Designing a nanobody against a ParE-like toxin

A histidine sits on a helix of the target, a ParE-like toxin domain from a bacterial type II toxin-antitoxin system, with greasy and charged side chains around it and a strand nearby. A nanobody is modelled against this site and mutated round by round, each mutant being compared with the parent, the best design so far. All structures and binding effects here come from calculation rather than experiment.

The target sequence: MSYKDSYHPRVKSDLKKIDIGAAREIHDIHVEIILKNPYVPEELYGDLKGVRSYHFKKNKVDYRIAYSINDNEKVIYFLMIGKRENFYEILRRRLT

The starting nanobody: EVQLVESGGGLVQAGGSLRLSCVASGIDIDNHSMAWYRQPPGNERDWVATIFLDNTFYADSVKGRFTVSRDNAKNTLYLQMNSLEPEDTATYYCWDRRTDIWGQGTLVTVSS

Predicted structure:
């Protein structure tokens, strides 16, 4: 059974800050990879337990996609998309 | 039941403009990834434009001439087509990724 995507309200603004080529790659490739195999990316620990982080690189920029899995509803809830720099610190603030 | 219904197609002279509409029912399309495709006569369906969380992406052949947009209050996806060329002649379809539902299509004919 395939998963459906769902997005935290702040993800719209996350994508507006990202280069259009990277945003297209996220849409066409990385979201699809996550939806197909959501348990493969690393699960975080501590206060971020239950959140997973997908990593990719484009044009020498490291990106992160944070999400959680609602397996009962078969929904992936995308929490944040951004560059590696301070990603998890910003994510913690978003979730409080 | 989820339905997508396209409208706004017709006959237009080269250099003209048309706006296509795709009205969704049975779902709220806010934050859906949605796209326009077109099928020229006797050819396969080709991707035209995508809207994803207010980002828009375009096929090279339509960049600068076509604009995809969404009006959440009307639950409607739009395709504004300017500077139309005979090569734009096709049946235009909207598609919703989450539901994998297509509309019935609307015919656009561009005369020289």

Residues are numbered sequentially along each chain, not by an antibody scheme.

Q: The nanobody's Ser33, in CDR1, hydrogen-bonds to that histidine, the target's His27. What comes of mutating serine 33 to threonine?

A: Predicted binding is much weaker, so the parent stays. Thr33 only grazes the target's Asp5 and His27, and in CDR3, Arg97 loses its hold on His27 and Arg98 its hydrogen bond to the Asp5 backbone. Threonine keeps a hydroxyl, but its extra methyl may stop it from lining up.

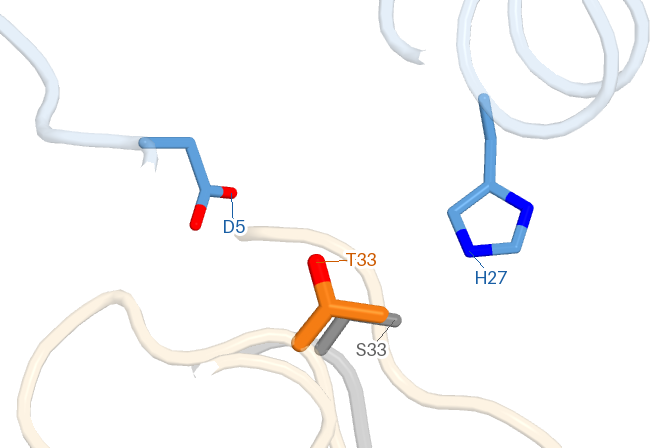
Serine 33 to threonine near the target's Asp5 and His27, with the old side chain gray, the new one orange and target residues blue. Throughout, dashed lines are the polar contacts of just the one model drawn; the description keeps to bonds found in a majority of the models.

Q: Phe52, in CDR2, packs against the target's Tyr7, Leu15 and His27. How does phenylalanine 52 to tryptophan fare?

A: The predicted effect is positive, and this mutant becomes the parent. Trp52 keeps those contacts, reaches the target's Ile26 and Val31, and hydrogen-bonds to Tyr7. The larger ring probably fills this hydrophobic patch better, while adding an NH donor that phenylalanine lacks.

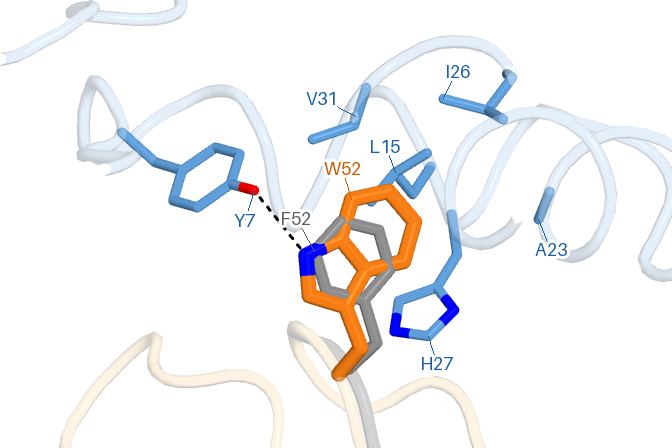
Phenylalanine 52 to tryptophan among the target's Tyr7, Leu15, Ile26, His27 and Val31.

Q: Phe57, also in CDR2, lies against the target's Ile20, Ala23, Arg24 and His27. What about phenylalanine 57 to tryptophan?

A: Predicted binding is about the same, and Phe57 stays. Tryptophan covers the same residues, which suggests this helix face offers a larger ring nothing extra.

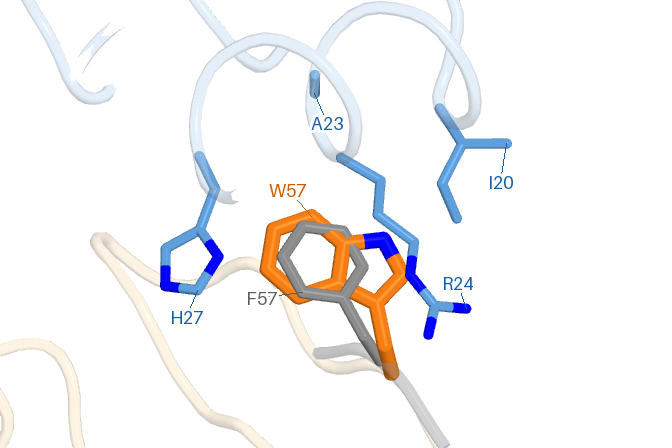
Phenylalanine 57 to tryptophan beside the target's Ile20, Ala23, Arg24 and His27.

Q: Asn55 of CDR2 only brushes the target's Leu15, Ile20 and Ala23. What follows from asparagine 55 to leucine?

A: Predicted binding is stronger, and Leu55 is carried forward. It packs on the target's Leu15, while the nanobody's neighboring Asp54 gains packing and a salt bridge with Lys16. A greasy side chain likely suits these nonpolar surroundings better than an amide.

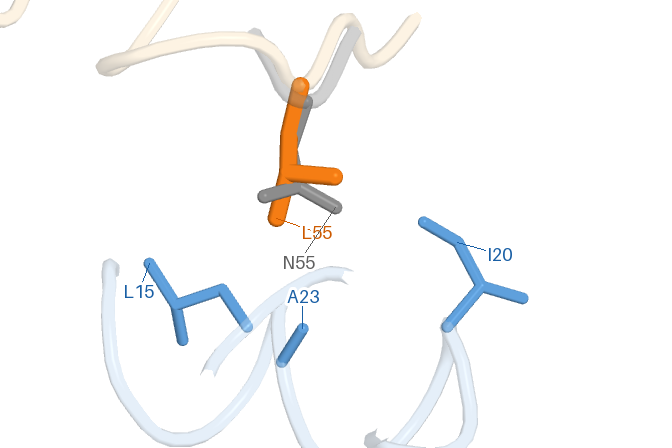
Asparagine 55 to leucine near the target's Leu15, Ile20 and Ala23.

Q: In CDR1, Asn31 hydrogen-bonds to the target's Lys12. What does asparagine 31 to glutamate do?

A: The predicted effect is neutral, so Asn31 remains. Rather than pairing with the lysine, Glu31 hydrogen-bonds to the target's Ser6 and the Tyr7 backbone, and packs on Tyr7. The trade appears to be even.

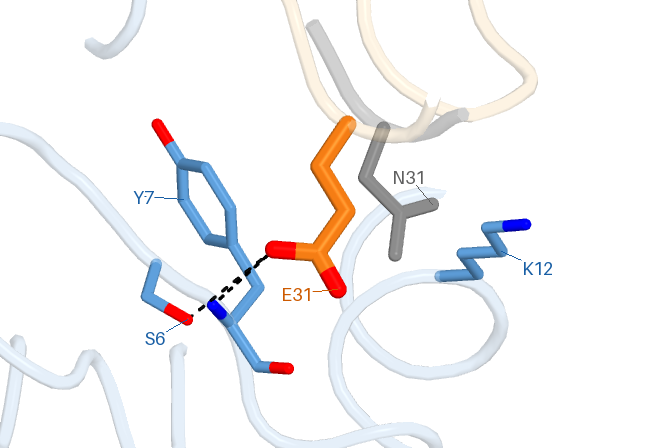
Asparagine 31 to glutamate near the target's Ser6, Tyr7 and Lys12.

Q: The parent's Ser33 still hydrogen-bonds to the target's His27. What happens with serine 33 to glycine?

A: The predicted effect is strongly negative, and glycine is dropped. Gly33 hardly meets His27, and the nanobody shifts on the target. Some contacts form, but Asn31 loses its bond to the target's Lys12, and Asp54 its packing on Lys12 and Lys16. The serine may help set the pose.

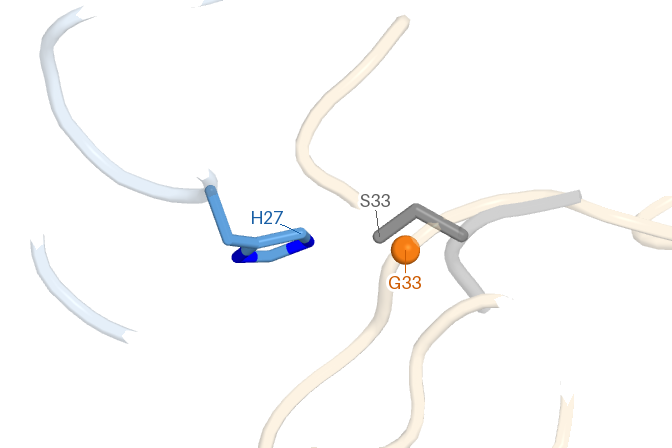
Serine 33 to glycine beside the target's His27.

Q: And if the same partner of the target's His27 is mutated another way, serine 33 to proline?

A: Predicted binding is weaker, so serine stays. Pro33 skims the target's Asp5 and Tyr7, and its side chain cannot hydrogen-bond. Arg97 picks up a bond to His27, but that apparently does not offset the missing hydroxyl and lost CDR2 packing on the target's Val31, Lys16 and Ile20.

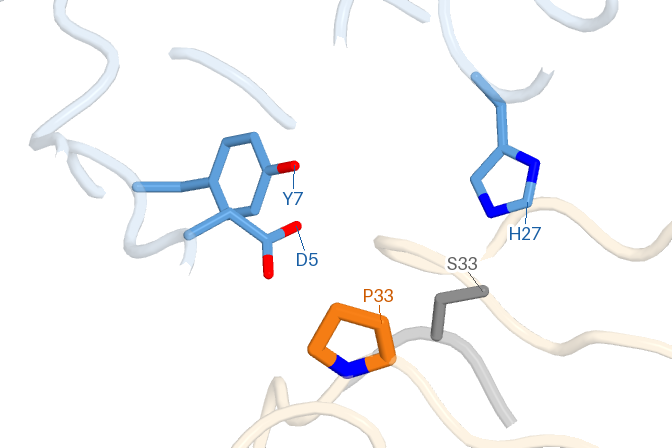
Serine 33 to proline near the target's Asp5, Tyr7 and His27.

Q: Tyr58, in CDR2, makes only glancing contact with the target's Arg24. What is the effect of tyrosine 58 to serine?

A: Predicted binding hardly moves, and the parent is kept. Ser58 has no lasting contact with the target, so the ring was probably contributing little.

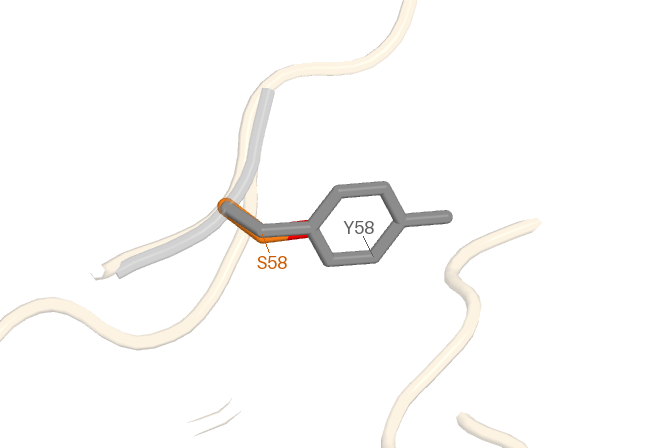
Tyrosine 58 to serine, with no target residue close enough to be drawn.

Q: Arg97, in CDR3, forms salt bridges with the target's Asp5 and Glu32, hydrogen-bonds to the His27 backbone, and packs on His27 and Glu32. How does arginine 97 to leucine turn out?

A: The predicted effect is negative, and Arg97 is retained. Leu97 scarcely reaches His27 and Glu32. With no charge or side-chain donor, it is likely a poor match for this acidic spot.

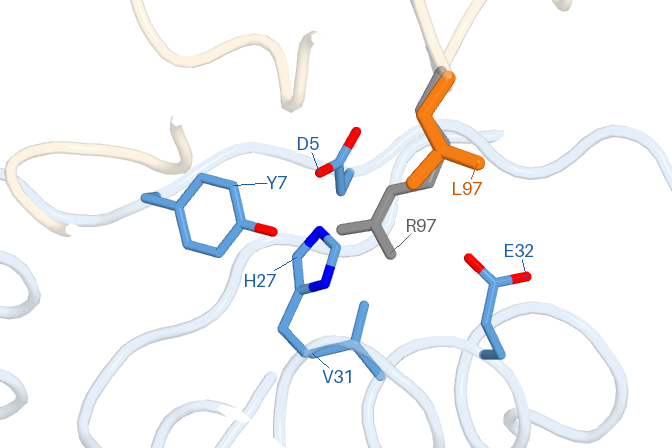
Arginine 97 to leucine near the target's Asp5, His27 and Glu32.

Q: In the current parent, Thr50 of CDR2 just grazes the target's His27. What results from threonine 50 to leucine?

A: Predicted binding is essentially unchanged, so Thr50 stays. Leu50 packs on the target's Arg24 and His27, but Phe57 loses its packing on His27 and Arg97 its packing on Glu32. The gains and losses seem to cancel.

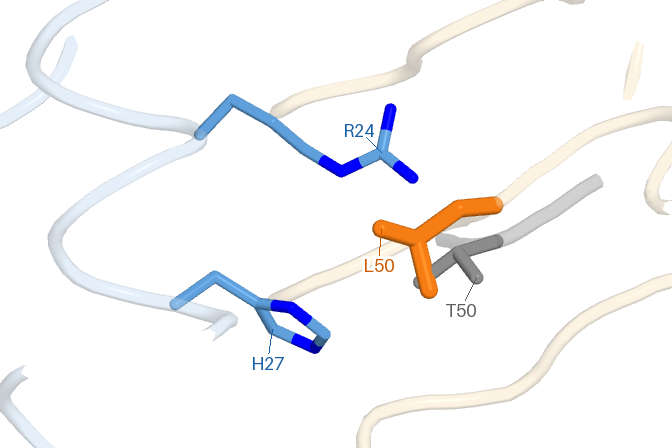
Threonine 50 to leucine beside the target's Arg24 and His27.

Q: Back at Arg97, with its links to the target's Asp5, His27 and Glu32, what does arginine 97 to serine bring?

A: Weaker predicted binding, and the parent stands. Ser97 makes no stable contact, and Asn31 loses its bond to the target's Lys12. Serine is polar but, like leucine, lacks the reach and positive charge that this position seems to need.

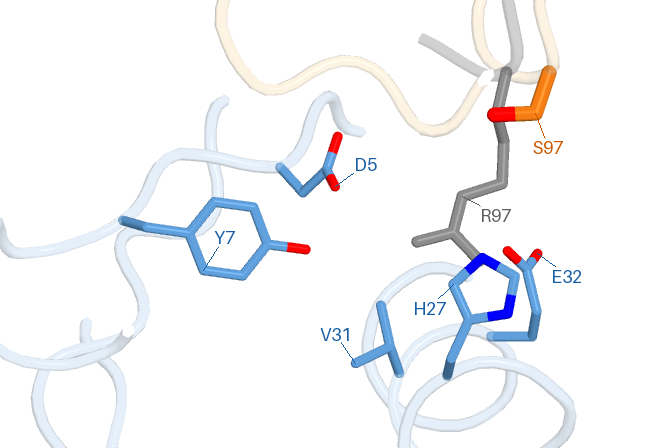
Arginine 97 to serine near the target's Asp5, His27 and Glu32.

Q: Ser33 bonds to the target's His27, not far from Glu32. Where does serine 33 to arginine lead?

A: To much weaker predicted binding, so it is set aside. Arg33 packs on His27 and forms a salt bridge with Glu32, but the serine's hydrogen bond is gone, and Arg97 loses its backbone bond to His27 and its packing on His27 and Glu32. The newcomer probably crowds the existing arginine.

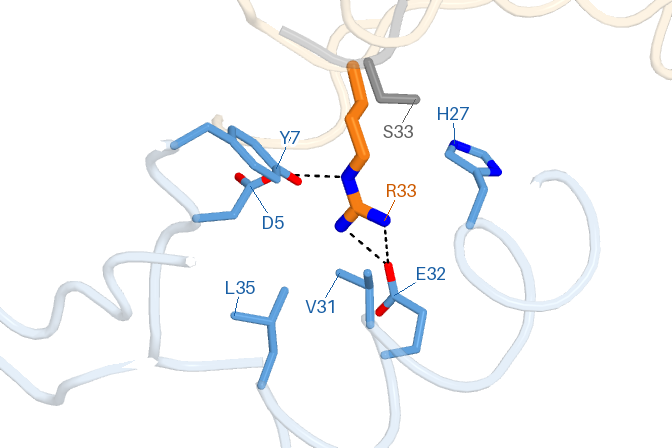
Serine 33 to arginine near the target's Asp5, His27 and Glu32.

Q: Asn31 has its hydrogen bond to the target's Lys12. What about asparagine 31 to serine?

A: The predicted effect is neutral, leaving the parent as it is. Ser31 merely brushes the target's Tyr7. Both glutamate and serine give up the Lys12 bond at no clear cost, so it looks dispensable.

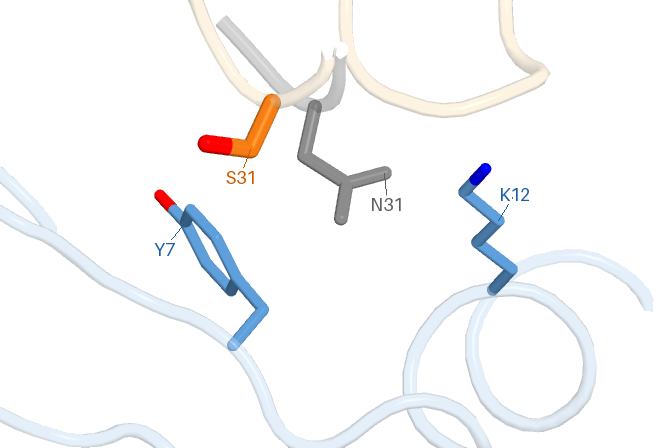
Asparagine 31 to serine near the target's Tyr7 and Lys12.

Q: Trp52 hydrogen-bonds to the target's Tyr7 and packs on Tyr7, Leu15, His27 and Val31. What comes of tryptophan 52 to leucine?

A: The predicted effect is strongly negative, and Trp52 stays. The mutant cannot be placed reliably on the target, so there are no contacts to interpret. With tryptophan ahead of phenylalanine and leucine far behind tryptophan, a large aromatic ring seems to anchor the interface.

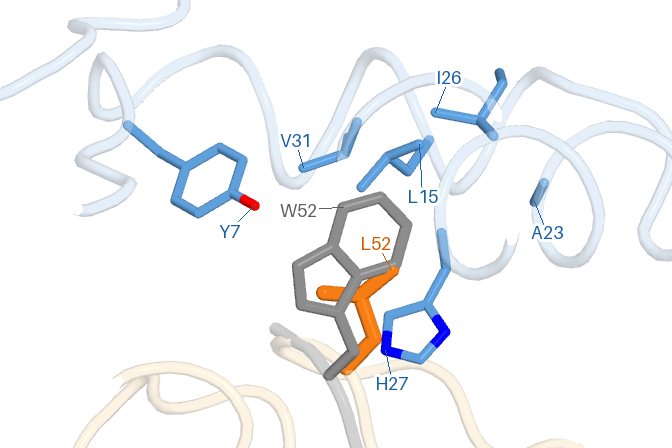
Tryptophan 52 to leucine near the target's Tyr7, Leu15, His27 and Val31.

Q: Ser33 meets the target's His27 through its hydroxyl. How does serine 33 to alanine fare?

A: Predicted binding is far weaker, and serine is kept. Ala33 is barely in contact with His27, and Arg97 gains a bond to the target's Tyr7 but loses its packing on His27 and Glu32. Every replacement tried here loses the hydrogen bond from position 33 to His27, which points to a need for a small, precisely placed hydroxyl.

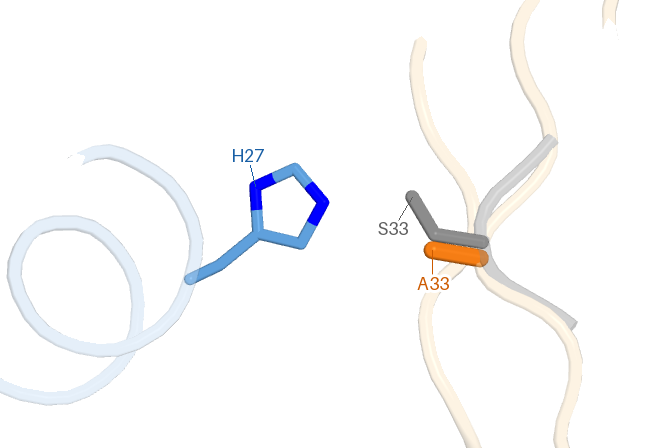
Serine 33 to alanine beside the target's His27.

Q: Thr99, in CDR3, has no consistent contact with the target. What does threonine 99 to aspartate do?

A: The predicted effect is positive, and Asp99 joins the parent. It forms a salt bridge with the target's Lys4, while the nanobody's Arg98 loses its salt bridge with Asp5. Giving the lysine an acidic partner apparently outweighs that loss.

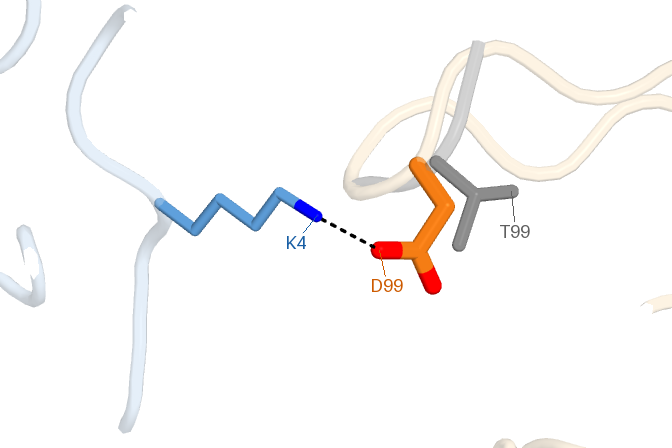
Threonine 99 to aspartate beside the target's Lys4.

The best design overall carries phenylalanine 52 to tryptophan, asparagine 55 to leucine and threonine 99 to aspartate. Its predicted binding is much stronger than that of the starting nanobody, and its interface is modelled with confidence.

Its sequence: EVQLVESGGGLVQAGGSLRLSCVASGIDIDNHSMAWYRQPPGNERDWVATIWLDLTFYADSVKGRFTVSRDNAKNTLYLQMNSLEPEDTATYYCWDRRDDIWGQGTLVTVSS

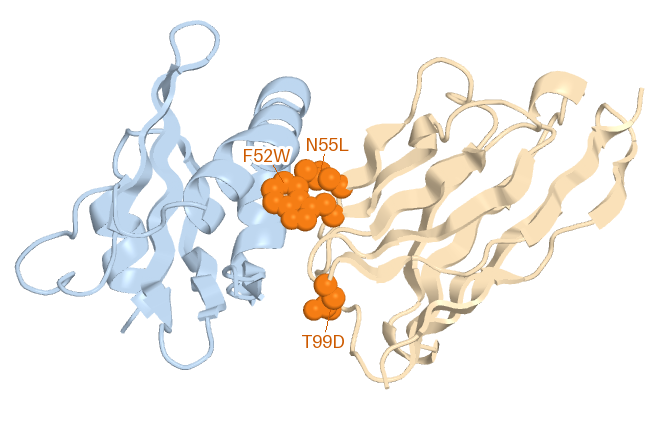
The final complex, with the target pale blue, the nanobody pale orange and the side chains that differ from the start as orange spheres.

So what does this target want? The predictions favor a binder built around the target's His27, with serine at nanobody position 33 to hydrogen-bond to it and tryptophan at 52 to cover the patch formed with Tyr7, Leu15, Ile26 and Val31. They favor leucine at 55 against the target's Leu15, arginine at 97 by Glu32, and aspartate at 99 facing Lys4. The nanobody's Asp54 also pairs with the target's Lys12 and Lys16, though it was never varied.

Nanobody positions 31, 50, 57 and 58 tolerate the mutations tried without gaining from them. The predictions argue against replacing Ser33, even with threonine, against shrinking the ring at 52 to leucine, and against an uncharged residue at 97.